# Nanobody edits against an Enterobacterales ADP-ribosyltransferase

The target is an ADP-ribosyltransferase from Enterobacterales, possibly a single domain of it, and the binder is a nanobody.

Target sequence: MTGLSACLGRSTYDELAEQMESRKGCHDDVWEVDDKVSIFYYTGDNYLQINESLREYSTNALVTKDTKIKSVADFISSALSKTKDHSYDLVFRWENDVHLDIRSVEVGNIIRYASFVSTSVDPKFTFYNSKPRKLTIKEPLGAYIADYSKCNIESELLIDKGAFFIIEHIDVKSNSIALRQLDSSELLQIKTNLINGEVA

Starting nanobody: QVQLVESGGGLVQAGGSLRLSCAASGITVSSATMAWYRQDPGKQRALVARIFISGSTNYDDSVKGRFTISRDNAKNTVHLQMNSLKPEDTAVYYCNAVLSRVDDGYWGQGTQVTVSS

Predicted complex (target, then binder):
């Protein structure tokens, strides 16, 4: 019994592990079964609750330091730490103003996402022609996970929780923001100028 | 273009019932994860009930056994049946739709629910 099995419960773990047994993908050389199960678990129905819990924890120090959800999130981060896909210079995400108000930020601001950041490598991906804010993210530090996802139509590159981004362009007319992900060396140089961008 | 329109809110006595409706256009409610959230003054929106594409549901502990989320696919509508209402249930209730992990989804304008003692 693994730590992930104990965290998810035996029945849930065994079901997901069985589904991952036949799944092939671009990280098979470094990901073990638990890495794949954690990614598959995220991409099912669970990403909403996981990301909501991460946002709540970041705004309320009394919340969830020992929860199942926090532990599952750490298994996902462990999988993402083992590999990054550098072949994608640009990834895309669509969100609304509830979490980040385009009028409250400016170019040069640094924002942090407490949650995992799901992105698509396909610039034309969307379920519907709507006007949610388009995020364009340069130099992403994430793993392509579509091969291990319950539904792979997003062509998803997953960025780890707690990532930092700098705002490079804002276009209010098209409701779009261009971001660049910051790496750990850049973060060491700019810790004192951080602005929280993601609301819980 | 996606639009979510809530209705059915209002003033009700404690112990009473309300049925909230969320009429969707531009999306199919059976193809999205649909949810009801509430917002108290000065606080962030909090999940009340969620119905997944699979039909599975998730409820906040404070409403389990009293509230039921459901879909009417023929009318492209999601409902929240609110029974045994308490003054603590007073809030603005929002409908939410999420279609994918890379799209943060859509929100309605909200409907006020007020429960008098």
């Amino acid at each position: 019994m693994t730590g992930l099995s104990a965290c998810l419960g035996r029945s849930t773990y065994d079901e997901l592990a069985e589904q991952m047994e036949s799944r092939k993908g671009c990280h098979d050389d470094v990901w073990e079964v638990d890495d794949k199960v954690s990614i598959f678990y995220y991409t099912g129905d669970n990403y909403l609750q996981i990301n909501e819990s991460l946002r709540e924890y970041s705004t309320n120090a009394l919340v969830t330091k020992d929860t199942k959800i926090k532990s599952v999130a750490d298994f996902i981060s462990s999988a993402l730490s083992k590999t990054k896909d550098h072949s994608y210079d640009l990834v895309f995400r669509w969100e609304n103003d509830v979490h980040l108000d385009i009028r409250s930020v400016e170019v040069g601001n640094i924002i942090r996402y407490a949650s995992f950041v799901s992105t698509s490598v396909d610039p034309k991906f969307t379920f519907y022609n709507s006007k949610p804010r388009k995020l364009t993210i340069k130099e992403p530090l994430g793993a392509y996970i579509a091969d291990y996802s319950k539904c792979n139509i997003e062509s998803e590159l997953l960025i780890d929780k707690g990532a930092f981004f700098i705002i490079e362009h804002i276009d209010v007319k098209s409701n779009s923001i261009a971001l660049r992900q910051l790496d750990s060396s850049e973060l060491l140089q700019i810790k004192t100028n951080l602005i929280n961008g993601e609301v819980a | 273009q996606v639009q979510l329109v809530e209705s059915g809110g209002g003033l009700v006595q404690a112990g009473g019932s309300l049925r909230l409706s969320c009429a969707a256009s531009g999306i199919t409610v059976s193809s999205a994860t649909m949810a009801w959230y509430r917002q108290d003054p000065g606080k962030q929106r909090a999940l009340v009930a969620r119905i997944f594409i699979s039909g599975s549901t998730n409820y906040d502990d404070s409403v389990k056994g009293r509230f039921t989320i459901s879909r009417d696919n023929a009318k492209n509508t999601v409902h929240l049946q609110m029974n045994s209402l308490k003054p603590e249930d007073t809030a603005v209730y929002y409908c939410n739709a999420v279609l994918s992990r890379v799209d943060d989804g859509y929100w309605g304008q909200g409907t006020q629910v007020t429960v008098s003692s």

The target site includes a helical face bearing Asp45, Leu48 and Glu52, a strand containing Arg93 and Trp94, an aromatic loop with Phe125, Phe127 and Tyr128, and the acidic pair Glu154 and Glu156. Numbering is sequential along each chain. All structures and changes in binding described here come from prediction, not measurement.

## 1. Position 100

Changing the binder's serine 100 to aspartate, in CDR3, gives a large predicted loss. Serine lightly touches target Tyr47, Phe125 and Glu154, whereas the variant cannot be placed reliably on the target. A negative charge beside Glu154 is a plausible cause.

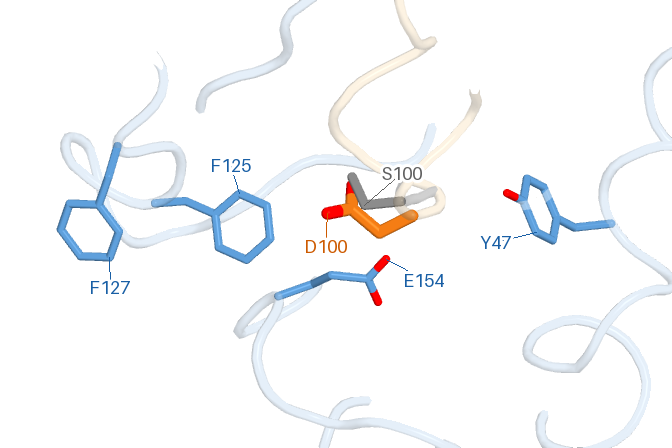
Serine 100 to aspartate, with the old side chain gray, the new one orange, and target Tyr47, Phe125, Phe127 and Glu154 blue. Throughout, dashed lines are the polar contacts of just the one model drawn; a bond that most other predictions lack is treated as absent in the text.

## 2. Positions 26 and 102

With glycine 26 to glutamate in CDR1 and valine 102 to tyrosine in CDR3, the design ranks far worse. Gly26 only grazes target Tyr128, but Val102 forms a backbone hydrogen bond with target Trp94 and nestles among Trp94, Ser118, Thr119, Ser120, Phe125 and Glu154. No dependable complex emerges. Tyrosine may overfill this pocket, although the edits cannot be separated.

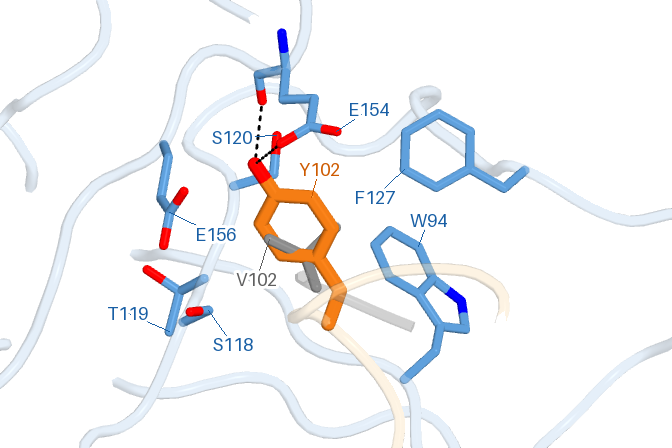
Valine 102 to tyrosine, with target residues including Trp94, Ser118, Ser120 and Glu154.

## 3. Positions 28 and 104

Threonine 28 to proline in CDR1 and aspartate 104 to serine in CDR3 bring a predicted gain. Proline rests against target Tyr128, where threonine had no steady contact. Serine keeps the backbone hydrogen bond to target Trp94 and the packing against Glu95, but gives up a salt bridge to Arg93 and a hydrogen bond to His99. Removing a negative charge beside Glu95 may compensate, as may the proline contact. Both edits are carried forward.

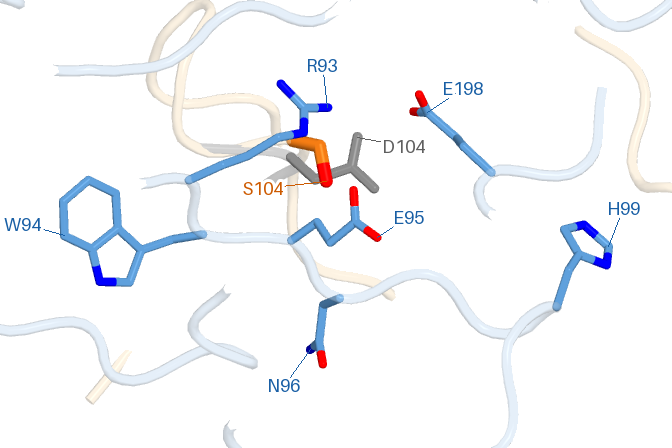
Aspartate 104 to serine, with target residues including Arg93, Trp94, Glu95 and His99.

## 4. Positions 52 and 100

This step combines phenylalanine 52 to lysine in CDR2 with serine 100 to asparagine, and ranks far worse than the best design so far. Beforehand, Phe52 lies against target Asp45, and Ser100 against Phe125 and Glu154. Afterwards, the binder's placement is uncertain. Asparagine is neutral, so size may matter at position 100, but lysine could equally be responsible.

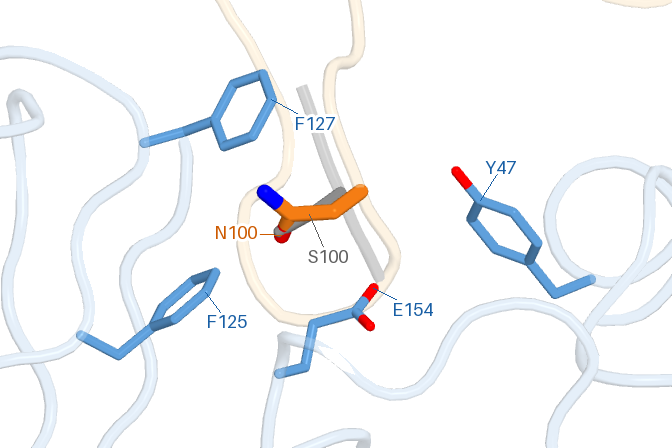
Serine 100 to asparagine, with target Tyr47, Phe125, Phe127 and Glu154.

## 5. Position 52

On its own, phenylalanine 52 to leucine ranks worse. Both side chains contact target Asp45, so the contacts do not explain the difference. A flat aromatic ring may cover this helical surface better than a branched chain.

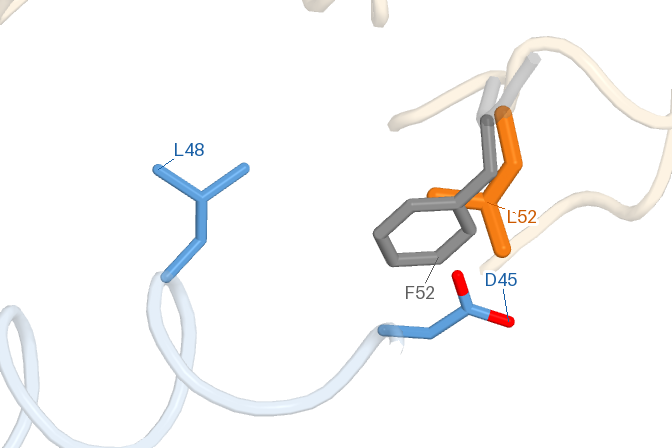
Phenylalanine 52 to leucine, with target Asp45 and Leu48.

## 6. Position 31

Changing serine 31 to isoleucine in CDR1 produces a large predicted loss. Serine merely brushes target Tyr128, yet the variant has no convincing binding mode. So light a contact explains little, though a bulkier residue might crowd Tyr128 or distort CDR1.

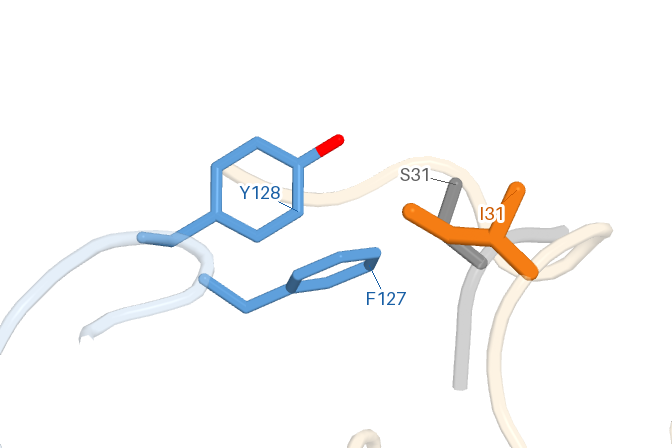
Serine 31 to isoleucine, with target Phe127 and Tyr128.

## 7. Positions 101 and 103

Arginine 101 to glutamate and aspartate 103 to glutamine, both in CDR3, rank far worse. Arg101 forms salt bridges with target Glu154 and Glu156, lies against Tyr42, Thr43 and Tyr47, and hydrogen bonds to the backbones of Thr43 and Cys151. Asp103 contacts target Trp94. The variant cannot be positioned with confidence. Charge reversal beside the acidic pair is the likelier cause, though it is not isolated.

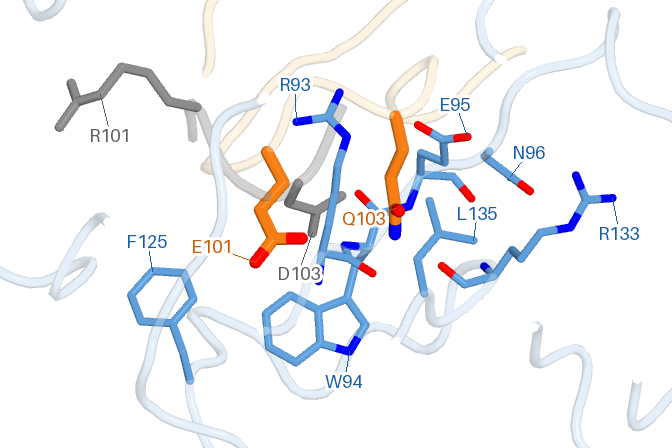
Arginine 101 to glutamate and aspartate 103 to glutamine, overlaid on the earlier pose, with target residues including Arg93, Trp94 and Phe125.

## 8. Positions 31 and 106

Pairing serine 31 to tyrosine with tyrosine 106 to methionine in CDR3 leads to a large predicted loss. Ser31 sits at the edge of target Tyr128, while Tyr106 touches and hydrogen bonds to Ser130. The new complex is too uncertain to interpret. Added bulk at 31 would fit step 6, but losing the hydroxyl at 106 may also count.

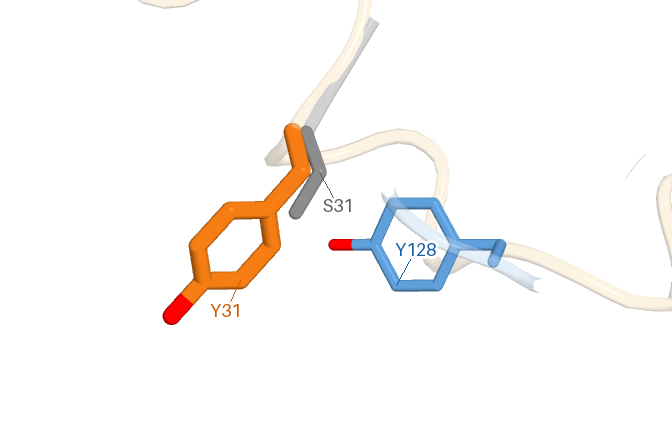
Serine 31 to tyrosine, overlaid on the earlier pose, with target Tyr128.

## 9. Positions 33 and 102

The variant with threonine 33 to histidine in CDR1 and valine 102 to leucine ranks far worse. Thr33 contacts target Leu48 and Val102 fills the pocket by Trp94, but no reliable arrangement is found for their replacements. Even leucine may be too large for that pocket, or histidine may fit poorly beside Leu48.

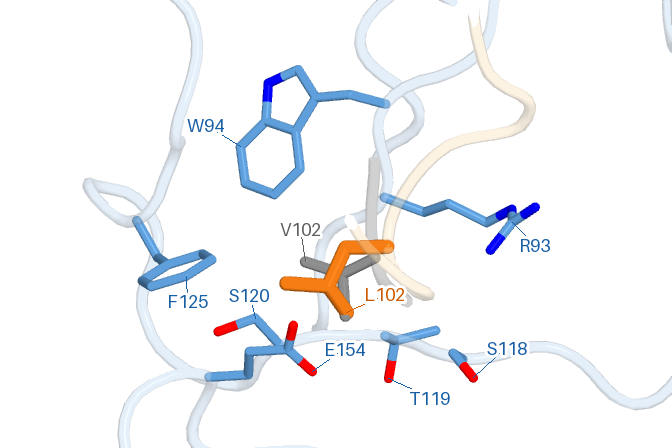
Valine 102 to leucine, with target residues including Trp94, Ser118, Phe125 and Glu154.

## 10. Position 50

Arginine 50 to tyrosine, in CDR2, is a predicted loss. Tyrosine preserves the contact with target Leu48 but, being neutral, cannot make the salt bridge to target Glu52. The binder's Leu47 now touches Glu52, apparently without making up the difference.

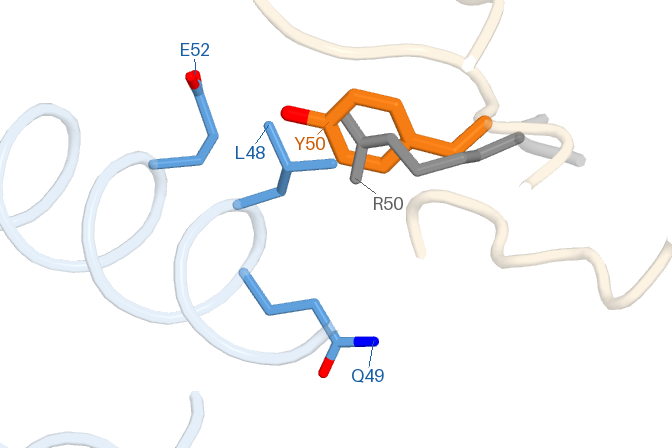
Arginine 50 to tyrosine, with target Leu48, Gln49 and Glu52.

## 11. Positions 33 and 52

Together, threonine 33 to asparagine and phenylalanine 52 to tyrosine rank better. Asn33 retains the contact with target Leu48, and Tyr52 reaches Leu48 as well as Asp45, while the binder's Ser100 loses its packing against Phe125. Broader coverage of the helical face may explain the result, but neither edit can be credited alone. Both join the best design so far.

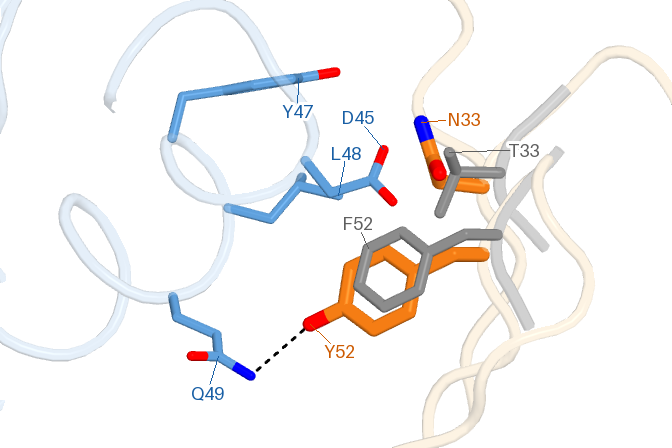
Phenylalanine 52 to tyrosine and threonine 33 to asparagine, with target Asp45, Tyr47, Leu48 and Gln49.

## 12. Position 50

With arginine 50 to histidine, the predicted loss is large. Both residues contact target Leu48, and Arg50 shows no salt bridge in the best design so far. The changes lie elsewhere: the binder's Tyr37 loses packing against target Glu52, and its Asp103 against Trp94. The long arginine may help seat the wider interface in a way that rings cannot.

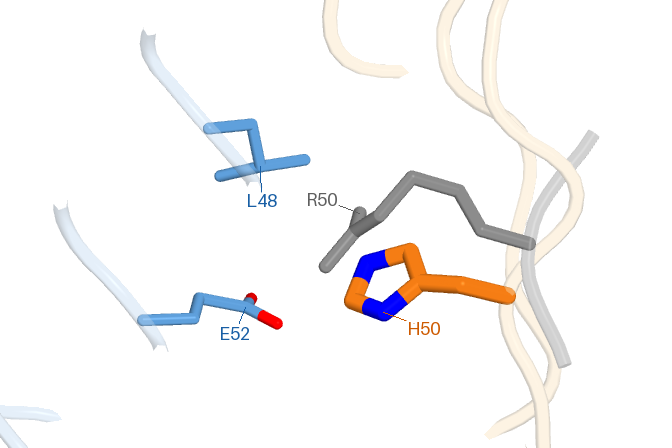
Arginine 50 to histidine, with target Leu48 and Glu52.

## 13. Positions 102 and 104

Valine 102 to arginine with serine 104 to lysine ranks far worse. The binder shifts, and both positions lose their backbone hydrogen bonds to target Trp94. Arg102 forms a salt bridge with Glu154 but loses most of valine's pocket contacts, while Lys104 trades target Arg93 and Asn96 for Ser130. The binder's Arg50 and Tyr52 gain bonds to target Glu52, but its Tyr37 and Ile27 lose contacts. The new salt bridges seem a poor substitute for pairing with the strand.

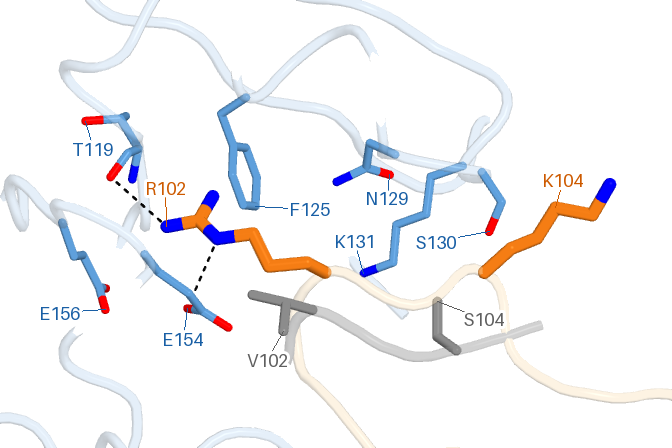
Valine 102 to arginine and serine 104 to lysine, with the old binder overlaid on the new pose and target residues including Phe125, Ser130 and Glu154.

## 14. Positions 50 and 101

Combining arginine 50 to glutamine and arginine 101 to histidine yields a large predicted loss. Arg50 contacts target Leu48 and Arg101 bridges Glu154 and Glu156, whereas the variant has no well-defined placement. Histidine, shorter and mostly neutral, probably cannot replace those bridges, although glutamine may contribute too.

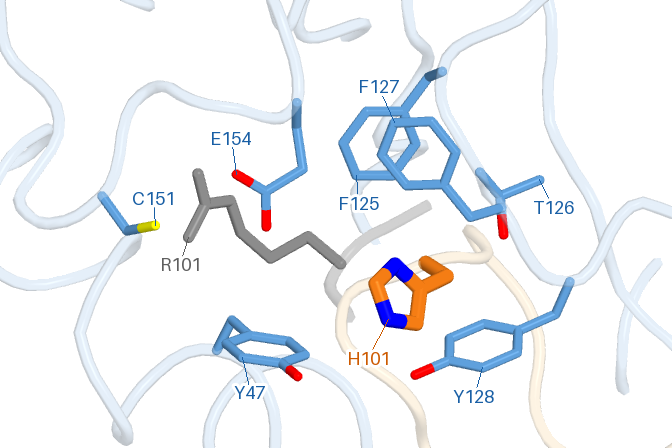
Arginine 101 to histidine, overlaid on the earlier pose, with target residues including Tyr47, Cys151 and Glu154.

## 15. Position 99

Changing leucine 99 to tyrosine in CDR3 gives a predicted gain. In the best design so far, leucine reaches only target Tyr128. Tyrosine also meets Phe125 and Phe127, suggesting that a ring suits this aromatic loop. The binder's Ser100 regains Phe125 and hydrogen bonds to Glu154, while its Ser104 exchanges hydrogen bonds with Arg93 and the Asn96 backbone for packing against Glu95. The edit is kept.

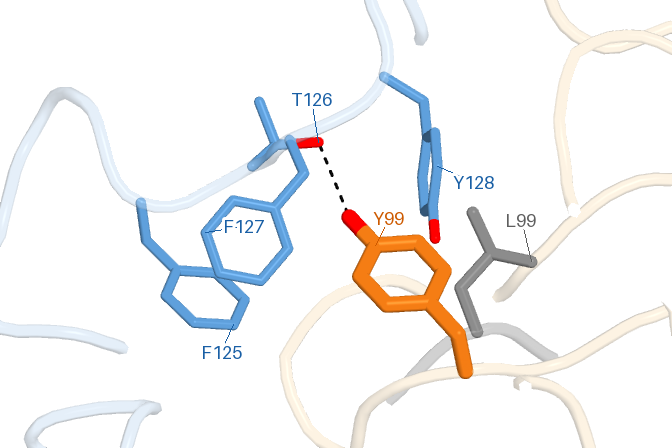
Leucine 99 to tyrosine, with target Phe125, Thr126, Phe127 and Tyr128.

## What the predictions favor

The best design overall carries Pro28, Asn33, Tyr52, Tyr99 and Ser104. It ranks far better than the start and has a confidently predicted interface.

Final nanobody: QVQLVESGGGLVQAGGSLRLSCAASGIPVSSANMAWYRQDPGKQRALVARIYISGSTNYDDSVKGRFTISRDNAKNTVHLQMNSLKPEDTAVYYCNAVYSRVDSGYWGQGTQVTVSS

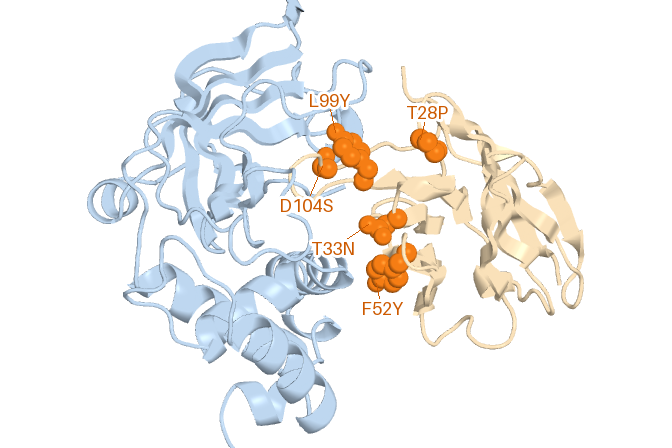
The final complex, with the target pale blue, the binder pale orange, and side chains that differ from the start as orange spheres.

The predictions favor an interface carried by CDR3: an aromatic residue at 99 against the target's aromatic loop, a small serine at 100, arginine at 101 for the acidic pair, and compact valine at 102. The case for the last two rests on contacts and paired edits. Positions 102 and 104 pair with the backbone of target Trp94, and neutral serine at 104 is favored together with Pro28.

Against the helical face, the preferred binder has Arg50 and an aromatic residue at 52, best as tyrosine alongside Asn33, while framework Tyr37 hydrogen bonds to target Glu52. The predictions argue against extra bulk at binder positions 31, 100 and 102, negative charge facing target Glu154 and Glu156, and edits that pull CDR3 away from the target strand.